Side-chain swaps in a minibinder against a Paenibacillus nucleotidyltransferase domain-containing protein

The target is a nucleotidyltransferase domain-containing protein from Paenibacillus, possibly a single domain of it: MQNIFEVAHTLVNHVRANFPEDIALIAYYGSYAQGTAAKRSDLDFFFIPATSDGYRASLQFVLEDISFDFWPISWERAERMAAFEEPQTTIIANCEILYVRSDEDCARFLKLRETTLQMSR

The starting design is a minibinder of 71 residues: GRVPVVDDEADHAIEFDARLDGRPIRVHLTPSNPAFRELRDENGGDPAAVAERYSDRWGFADDVELVVRAR

Predicted complex (target, then binder):
Amino acid sequence: MQNIFEVAHTLVNHVRANFPEDIALIAYYGSYAQGTAAKRSDLDFFFIPATSDGYRASLQFVLEDISFDFWPISWERAERMAAFEEPQTTIIANCEILYVRSDEDCARFLKLRETTLQMSR
Amino acid sequence: GRVPVVDDEADHAIEFDARLDGRPIRVHLTPSNPAFRELRDENGGDPAAVAERYSDRWGFADDVELVVRAR
């Protein structure tokens, strides 16, 4: 548990160091975000690129038999997911935010989450 | 024609060992990863060059060791 989030913290720090203006938001989702994770559950992240260079932060690796996926969701795709126009809307609704580049990026994402929750029930 | 799907990602993937803040990791690069496609195209498909360039971009610590899956 603590080791898995130490890895998450390490990833955020590397993104900030190597892609300082290119990533608007980083979050994790799935069993860890829902509190249902088992010992060997994968940790799935998404990030929202702020620029086309942000896509270069895409990463998948294994550490101590746990898989870590770090993949892009564009703002436009996140908007479609929030509006139920694409699958996996629950990623927007149920994720835990680890990092935002700015207050503006944070507010933009929280608006999408608000839309998702209103449309779901 | 129908595009073959089974093992397509695995057949073109590369794996390499690296370090993330001193912790050993095994990185997986597949064609669905846009960073991998870009570097593969820039380096003529050379797995070692792709692994080194990707590691430099991400700031992985030293001692990149390529592990290539073949079919």
């Amino acid at each position: 548990m603590q080791n898995i989030f130490e890895v998450a913290h390490t990833l955020v720090n590397h993104v900030r160091a190597n892609f300082p203006e290119d990533i608007a938001l980083i979050a994790y989702y799935g069993s860890y975000a829902q509190g249902t994770a088992a010992k060997r559950s994968d940790l799935d992240f998404f990030f929202i690129p702020a620029t086309s260079d942000g896509y270069r932060a895409s990463l998948q690796f294994v550490l101590e038999d746990i898989s870590f996926d770090f993949w892009p969701i564009s703002w436009e795709r996140a908007e479609r997911m929030a509006a139920f126009e694409e699958p996996q809307t629950t990623i927007i609704a149920n994720c835990e935010i680890l990092y935002v580049r700015s207050d503006e990026d944070c507010a933009r994402f929280l608006k999408l989450r608000e839309t998702t929750l209103q449309m779901s029930r | 024609g129908r595009v073959p799907v089974v093992d397509d990602e695995a057949d073109h993937a590369i794996e390499f060992d690296a370090r993330l803040d001193g912790r050993p990791i095994r990185v997986h690069l597949t064609p669905s990863n846009p960073a991998f496609r870009e570097l593969r195209d820039e380096n003529g498909g050379d797995p070692a060059a792709v692994a080194e360039r990707y590691s430099d971009r991400w700031g992985f610590a030293d001692d990149v060791e390529l592990v290539v899956r073949a079919r």

All structures and changes in binding described here come from computation, and none is an experimental observation.

The site combines a target helix carrying Thr10, Leu11 and His14 with a target strand running from Leu59 to Leu63. The binder's second strand pairs with that strand through backbone hydrogen bonds, while binder Trp58 settles among hydrophobic side chains from both elements. Nearby, the binder's first helix meets target Tyr55 and Arg56. Each round makes its swaps on the working design, meaning the best design so far, and is judged against it.

Round 1 combines R26I and Y54W, and the pair is predicted to be about neutral for affinity. Position 26, in the binder's second strand, keeps its backbone hydrogen bond to target Val62. In the second helix, Trp54 bonds to the backbone of target Ser58 as the tyrosine does, but leans on Arg56 and Ser58 instead of Leu59. The salt bridge to target Arg56 passes from binder Glu38 to Glu42. These exchanges seem to balance, and neither swap is kept.

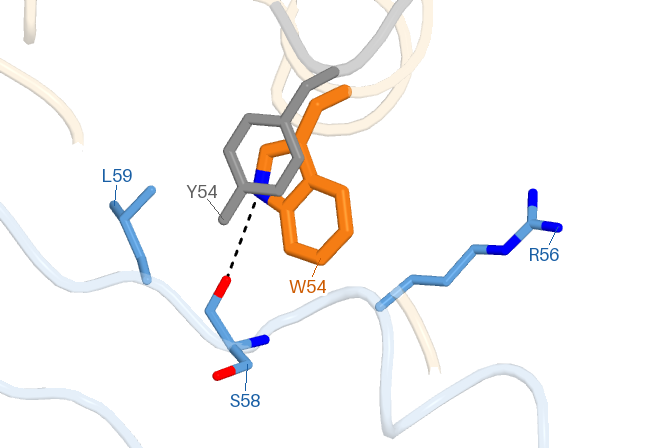
Y54W beside target Arg56, Ser58 and Leu59, with the old side chain in gray, the new one in orange and target residues in blue. Throughout, dashed lines are the polar contacts of just the one model drawn; the text counts only contacts that most of the models share.

Round 2 tries P24R, and one would expect this variant to bind about as tightly as the working design. Pro24, in the binder's second strand, only grazes target Val62 and Leu63, and arginine merely brushes Leu63. There appears to be little to gain or lose, and the proline stays.

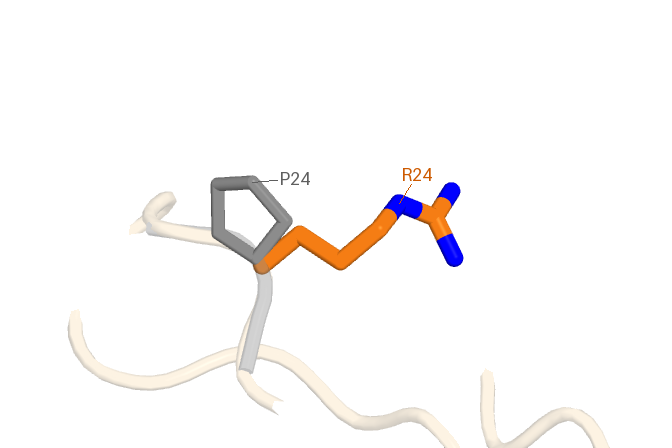
P24R, with no target residue near enough to be drawn.

Round 3 assesses D21K with W58I, and predicted binding is weaker. Binder Trp58 lies against target Leu11, His14, Val15, Phe19, Ala57, Leu59 and Phe70. Isoleucine gives up all that packing and holds only a backbone hydrogen bond to His14. In a binder loop, Lys21 also loses most of the contact that Asp21 has with target Thr10. A smaller, branched side chain failing to fill the tryptophan's pocket is a plausible cause, although the swaps are not tested apart. Both are dropped.

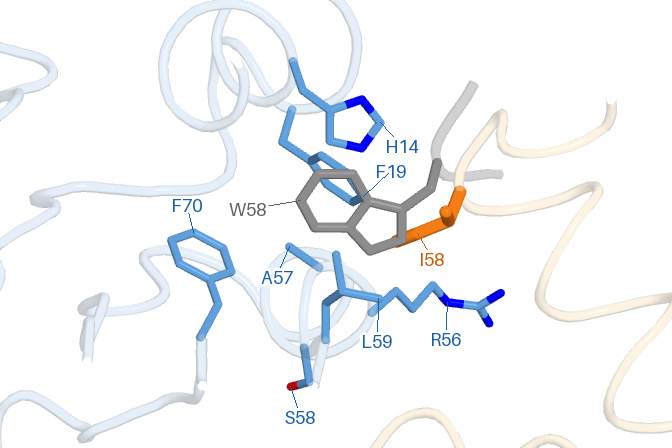
W58I among target residues including His14, Phe19, Ala57, Leu59 and Phe70.

Round 4 makes V27E, and the modelled interface is likely far worse. Binder Val27 sits in the pairing strand, in light contact with target Leu59, Gln60 and Phe61. The variant cannot be placed reliably on the target, so its contacts are unknown. Burying a charge beside those hydrophobic residues is probably costly, and glutamate also suits a strand less well than valine. Val27 stays.

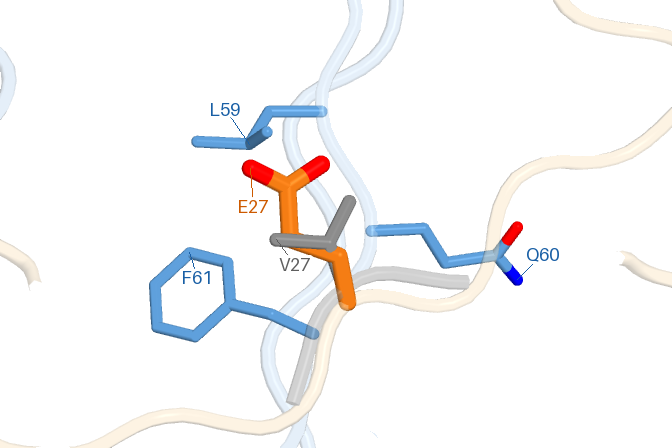
V27E next to target Leu59, Gln60 and Phe61.

Round 5 brings R26L, with essentially no predicted effect. Leucine makes the same backbone hydrogen bond to target Val62 as arginine, and as isoleucine does in round 1. This suggests that the position works mainly through its main chain. The working design retains Arg26.

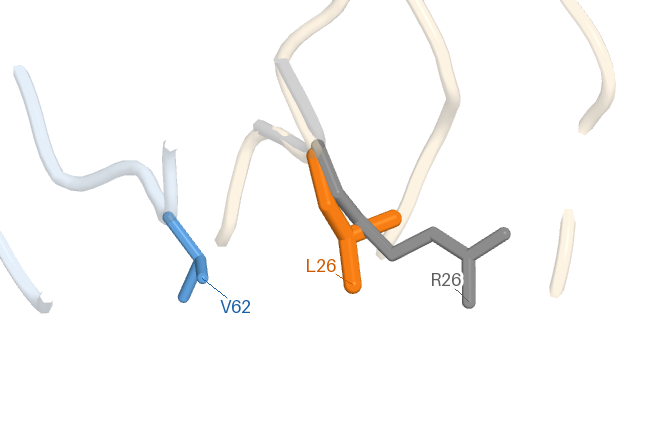
R26L across from target Val62.

In round 6, the E38Q and R57Q swaps together leave predicted affinity about where it is. In the binder's first helix, Gln38 rests on target Arg56 without the glutamate's salt bridge, and binder Glu42 forms one instead. In the second helix, Gln57 gives up contact with target Phe19, but removes a positive charge from beside Arg56 and hydrogen bonds to that residue's backbone. Gains and losses may cancel, and the pair is not carried forward.

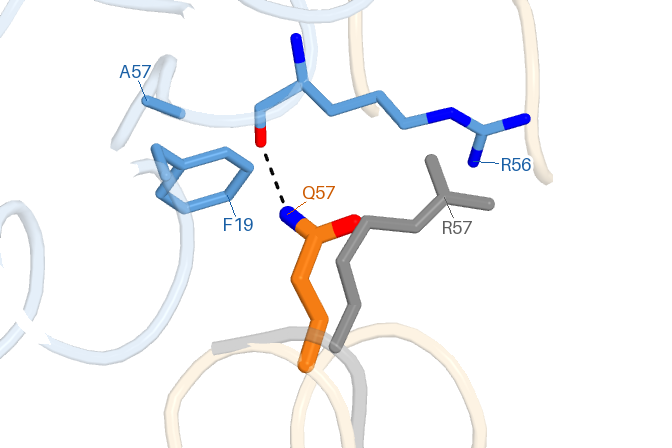
R57Q with target Phe19, Arg56 and Ala57.

Round 7 tries I25K, which one would expect to bind far more weakly. Ile25, in the binder's pairing strand, nestles against target Phe61 and Leu63, whereas the lysine variant has no dependable modelled position. As at position 27, the likely trouble is a charge facing a hydrophobic surface that offers nothing in return for lost water. The swap is discarded.

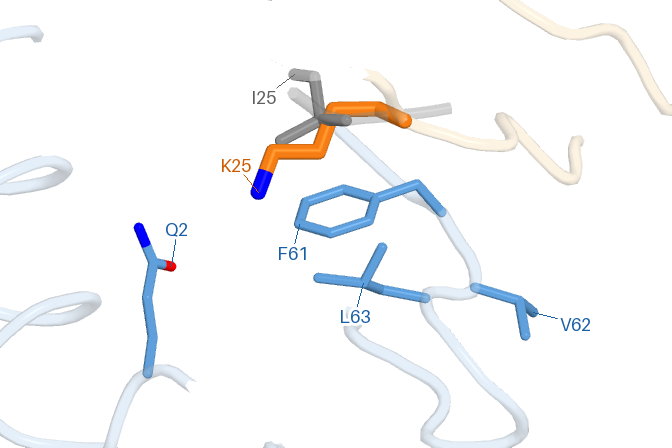
I25K near target Gln2, Phe61, Val62 and Leu63.

Round 8 assesses D11E with Y54F, and predicted binding is stronger. Binder position 11 is in a loop and has no lasting target contact with either side chain. Phe54 lacks the hydroxyl that bonds to the backbone of target Ser58, but keeps its ring against Leu59. A plain aromatic ring may suit this spot because a partly buried hydroxyl can cost more than its hydrogen bond repays, though a contribution from D11E cannot be excluded. Both swaps enter the working design.

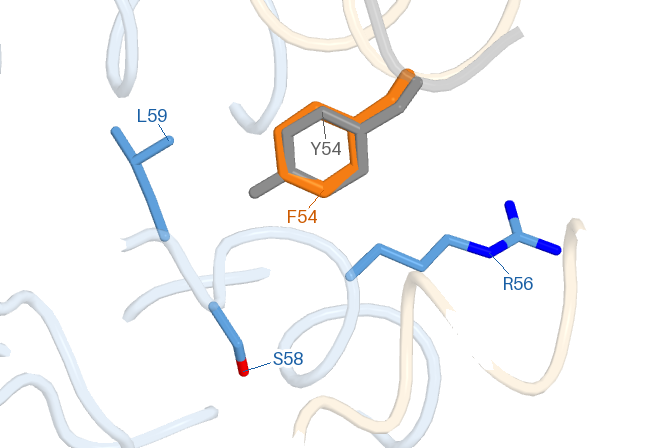
Y54F beside target Arg56, Ser58 and Leu59.

Round 9 makes E38Q alone, and the modelled interface is likely worse. The salt bridge from binder Glu38 to target Arg56 becomes a neutral hydrogen bond with some packing. Farther off, binder Asp21 loses a hydrogen bond to target His14 and binder Arg23 loses a salt bridge to target Glu6, both present in the current working design. The cost could lie in the local change or in these distant ones. Glu38 stays.

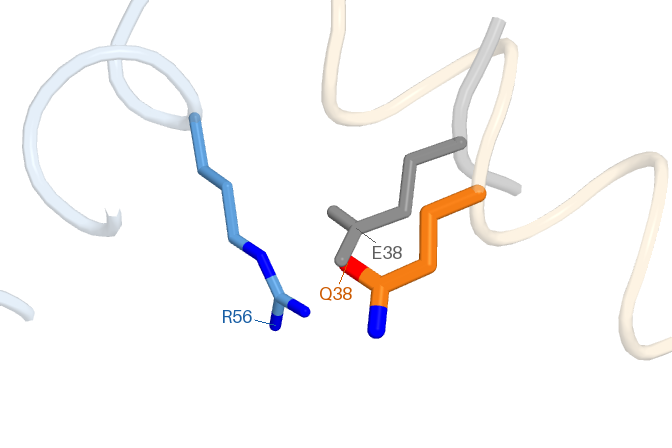
E38Q facing target Arg56.

Round 10 brings E38Y, and the prediction is unfavorable. Tyrosine lies against target Arg56 without pairing with its charge, and binder Glu42 takes over the salt bridge. Binder Arg57 trades its contact with target Arg56 for a bond to the Asn18 backbone, and binder Arg23 loses a hydrogen bond to target Thr10. This mixed picture offers no single cause. The swap is not kept.

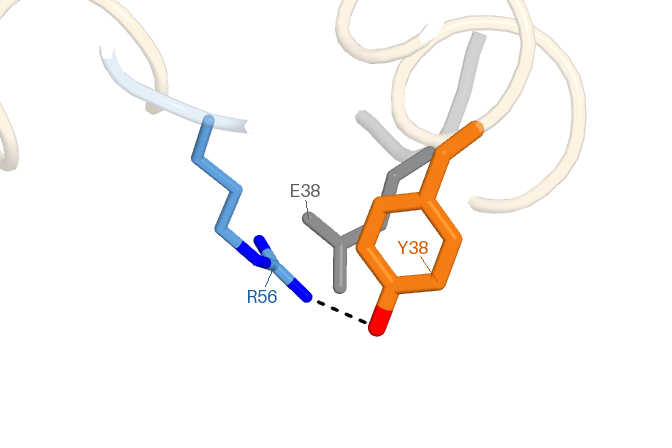
E38Y facing target Arg56.

In round 11, the I25W and H28T swaps sharply reduce predicted affinity. Both lie in the binder's pairing strand, where Ile25 faces target Phe61 and His28 shares a backbone hydrogen bond with target Gln60. No trustworthy arrangement of the complex emerges. Tryptophan may be too bulky to let the strands meet, but the threonine could share the blame. Both are dropped.

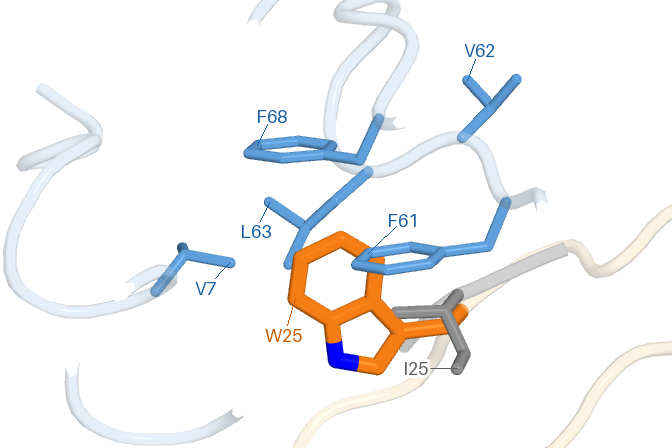
I25W, with the variant laid onto the earlier design's pose, near target Val7, Phe61, Val62, Leu63 and Phe68.

Round 12 tries R26Y with F54H, and one would expect much weaker binding. Binder Tyr26 preserves the backbone bond to target Val62. His54, however, only skims target Arg56, Ser58 and Leu59, where phenylalanine sits against Leu59, and binder Asn33 and Pro34 lose some of their contacts nearby. Since position 26 tolerates other side chains, the smaller, more polar ring at 54 is the likelier cause, though it is not isolated. The working design is unchanged.

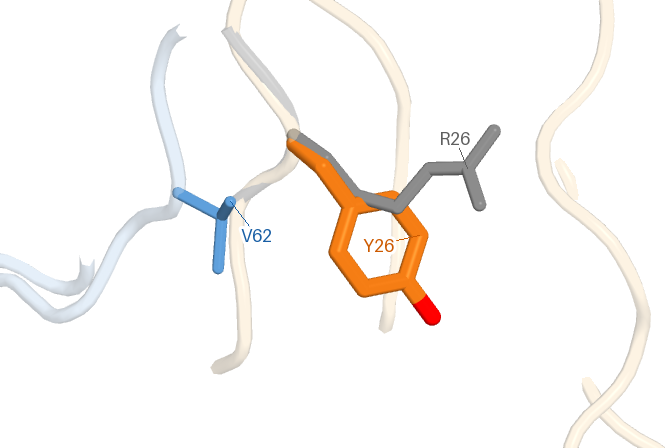
R26Y across from target Val62.

Round 13 assesses A35D with E38Y, and computed binding is weaker. In the binder's first helix, Asp35 keeps the alanine's contact with target Arg56 and adds a salt bridge, while Tyr38 loses the glutamate's bridge and hardly reaches that arginine. Hydrogen bonds from the binder to target Thr10 and His14 also disappear. The new charge pair is apparently not enough to rescue E38Y, and neither swap is kept.

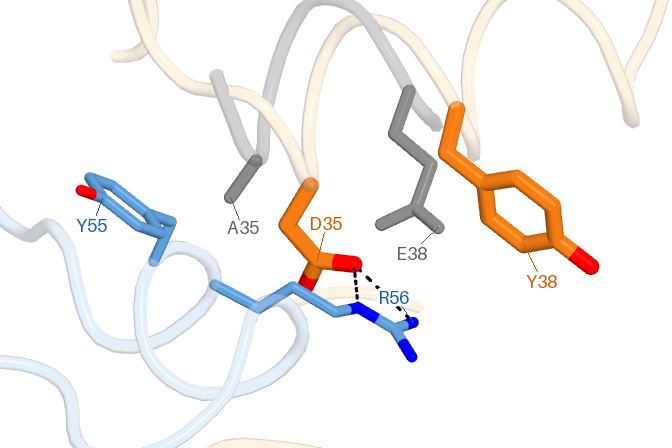
A35D and E38Y beside target Tyr55 and Arg56.

Round 14 makes R23Y, and the modelled interface is likely better. Arg23, in the binder's second strand, forms a salt bridge with target Glu6, hydrogen bonds to Thr10 and touches Leu63. Tyrosine keeps a hydrogen bond to Glu6 and lies against both Val7 and Leu63, with small shifts in neighboring packing. It probably suits this mixed patch because its ring covers hydrophobic surface while its hydroxyl can still serve a polar partner. Tyr23 joins the working design.

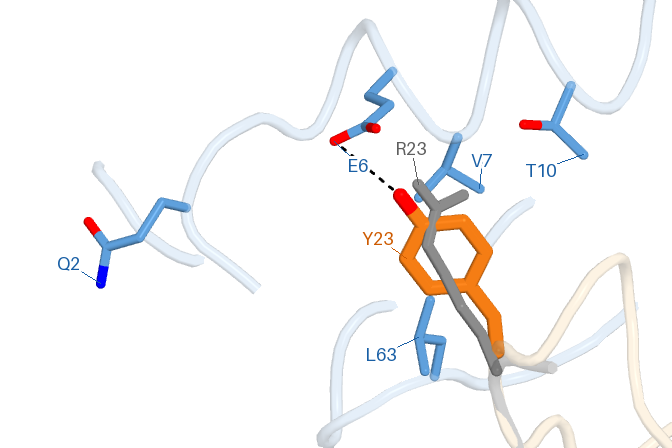
R23Y among target Gln2, Glu6, Val7, Thr10 and Leu63.

Round 15 brings P24R with E38A, and the prediction is favorable. Both positions loosen their own contacts: Arg24 scarcely meets target Leu63, on which the proline now rests, and Ala38 cannot bridge to target Arg56. Binder Glu42 supplies that bridge instead. Binder Arg57 leaves the like charge of Arg56, settles against target Phe19 and bonds to the backbone of target Asn18.

Relief of repulsion may help, but a similar rearrangement accompanies the predicted loss with E38Y, so it cannot be the whole explanation. P24R alone is neutral on an earlier design and E38A is never tried alone, so the credit belongs to the pair. Both are carried forward.

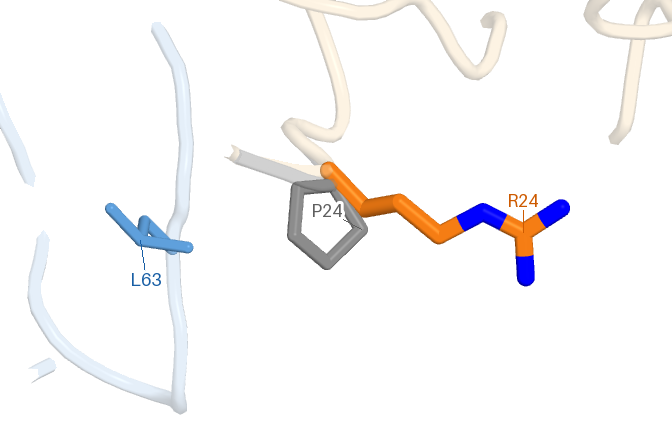
P24R near target Leu63.

In round 16, the A35D and A38K swaps reduce predicted affinity. Binder Asp35 again forms a salt bridge with target Arg56, but the one from Glu42 is lost. Lys38 puts a positive charge near that arginine, binder Arg57 is close to it once more, and binder Tyr23 loses its bond to target Glu6. Crowding of like charges plausibly outweighs the new pairing. Both swaps are dropped.

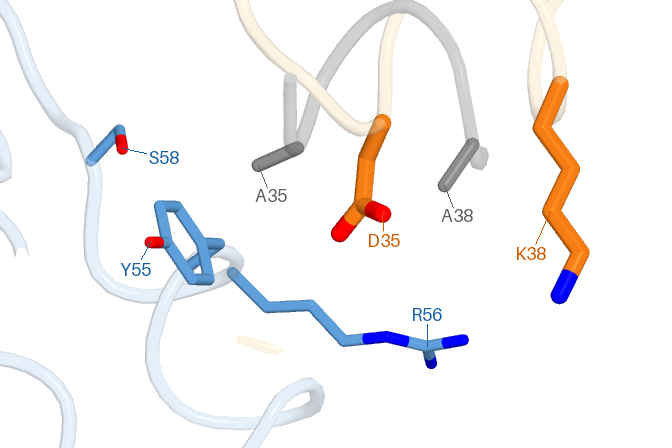
A35D and A38K beside target Tyr55, Arg56 and Ser58.

Round 17 tries R57G, which one would expect to bind more weakly. In the working design, binder Arg57 bonds to the backbone of target Asn18, lies along Phe19 and forms a salt bridge with Asp22. Glycine keeps only faint contact with Asn18 and Phe19. Those losses probably account for the drop, and glycine may also loosen the helix that carries Trp58. Arg57 stays.

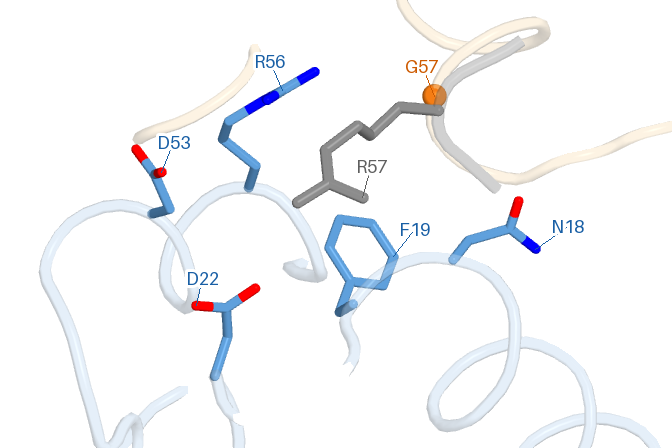
R57G with target Asn18, Phe19, Asp22, Asp53 and Arg56.

Round 18 assesses V3I, and predicted binding is on par with the working design. Neither side chain at this binder loop position makes a persistent contact with the target, which fits the lack of change. The swap is not adopted.

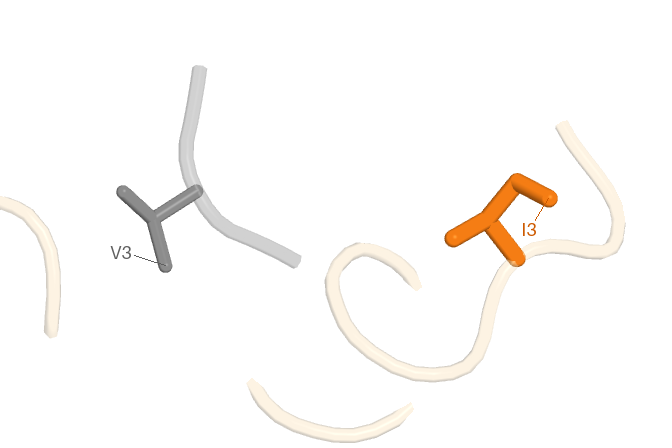
V3I, with the old binder laid onto the new pose and no target residue near enough to be drawn.

The best design overall is the one from round 15. It carries D11E, R23Y, P24R, E38A and Y54F, has a confidently modelled interface, and is predicted to bind far better than the start. Its sequence is: GRVPVVDDEAEHAIEFDARLDGYRIRVHLTPSNPAFRALRDENGGDPAAVAERFSDRWGFADDVELVVRAR

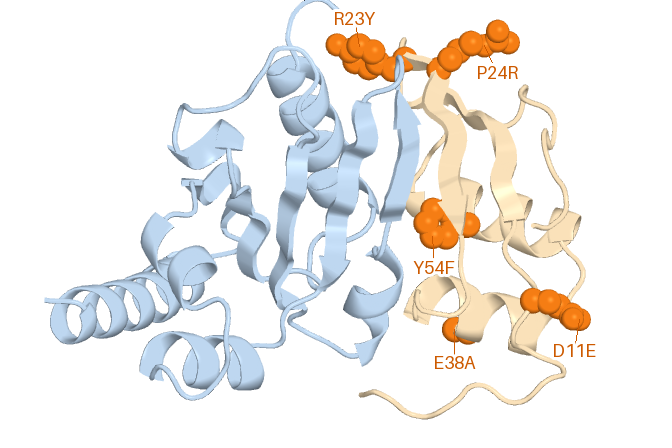
The whole final complex, with the target in pale blue, the binder in pale orange and the side chains that differ from the start as orange spheres.

The predictions favor a binder that pairs a strand with target Gln60 and Val62, through the backbone at binder positions 28 and 26, and surrounds that pairing with hydrophobic contacts. The side chain at 26 can vary, while positions 25 and 27 do best with the compact, branched isoleucine and valine. Aromatic residues are favored elsewhere: tryptophan at 58 in the pocket between the target's helix and strand, phenylalanine at 54 against target Leu59, and tyrosine at 23 across target Glu6, Val7 and Leu63. The evidence at 54 and 58 comes from paired swaps.

Around target Arg56, the favored arrangement has alanines at binder positions 35 and 38, Glu42 supplying the opposite charge, and Arg57 reaching toward target Asn18, Phe19 and Asp22. The predictions argue most clearly against a charge at 25 or 27, and also against glycine at 57 and glutamine or tyrosine alone at 38. With less certainty, they discourage great bulk at 25, histidine at 54, a smaller residue at 58 and added positive charge beside target Arg56.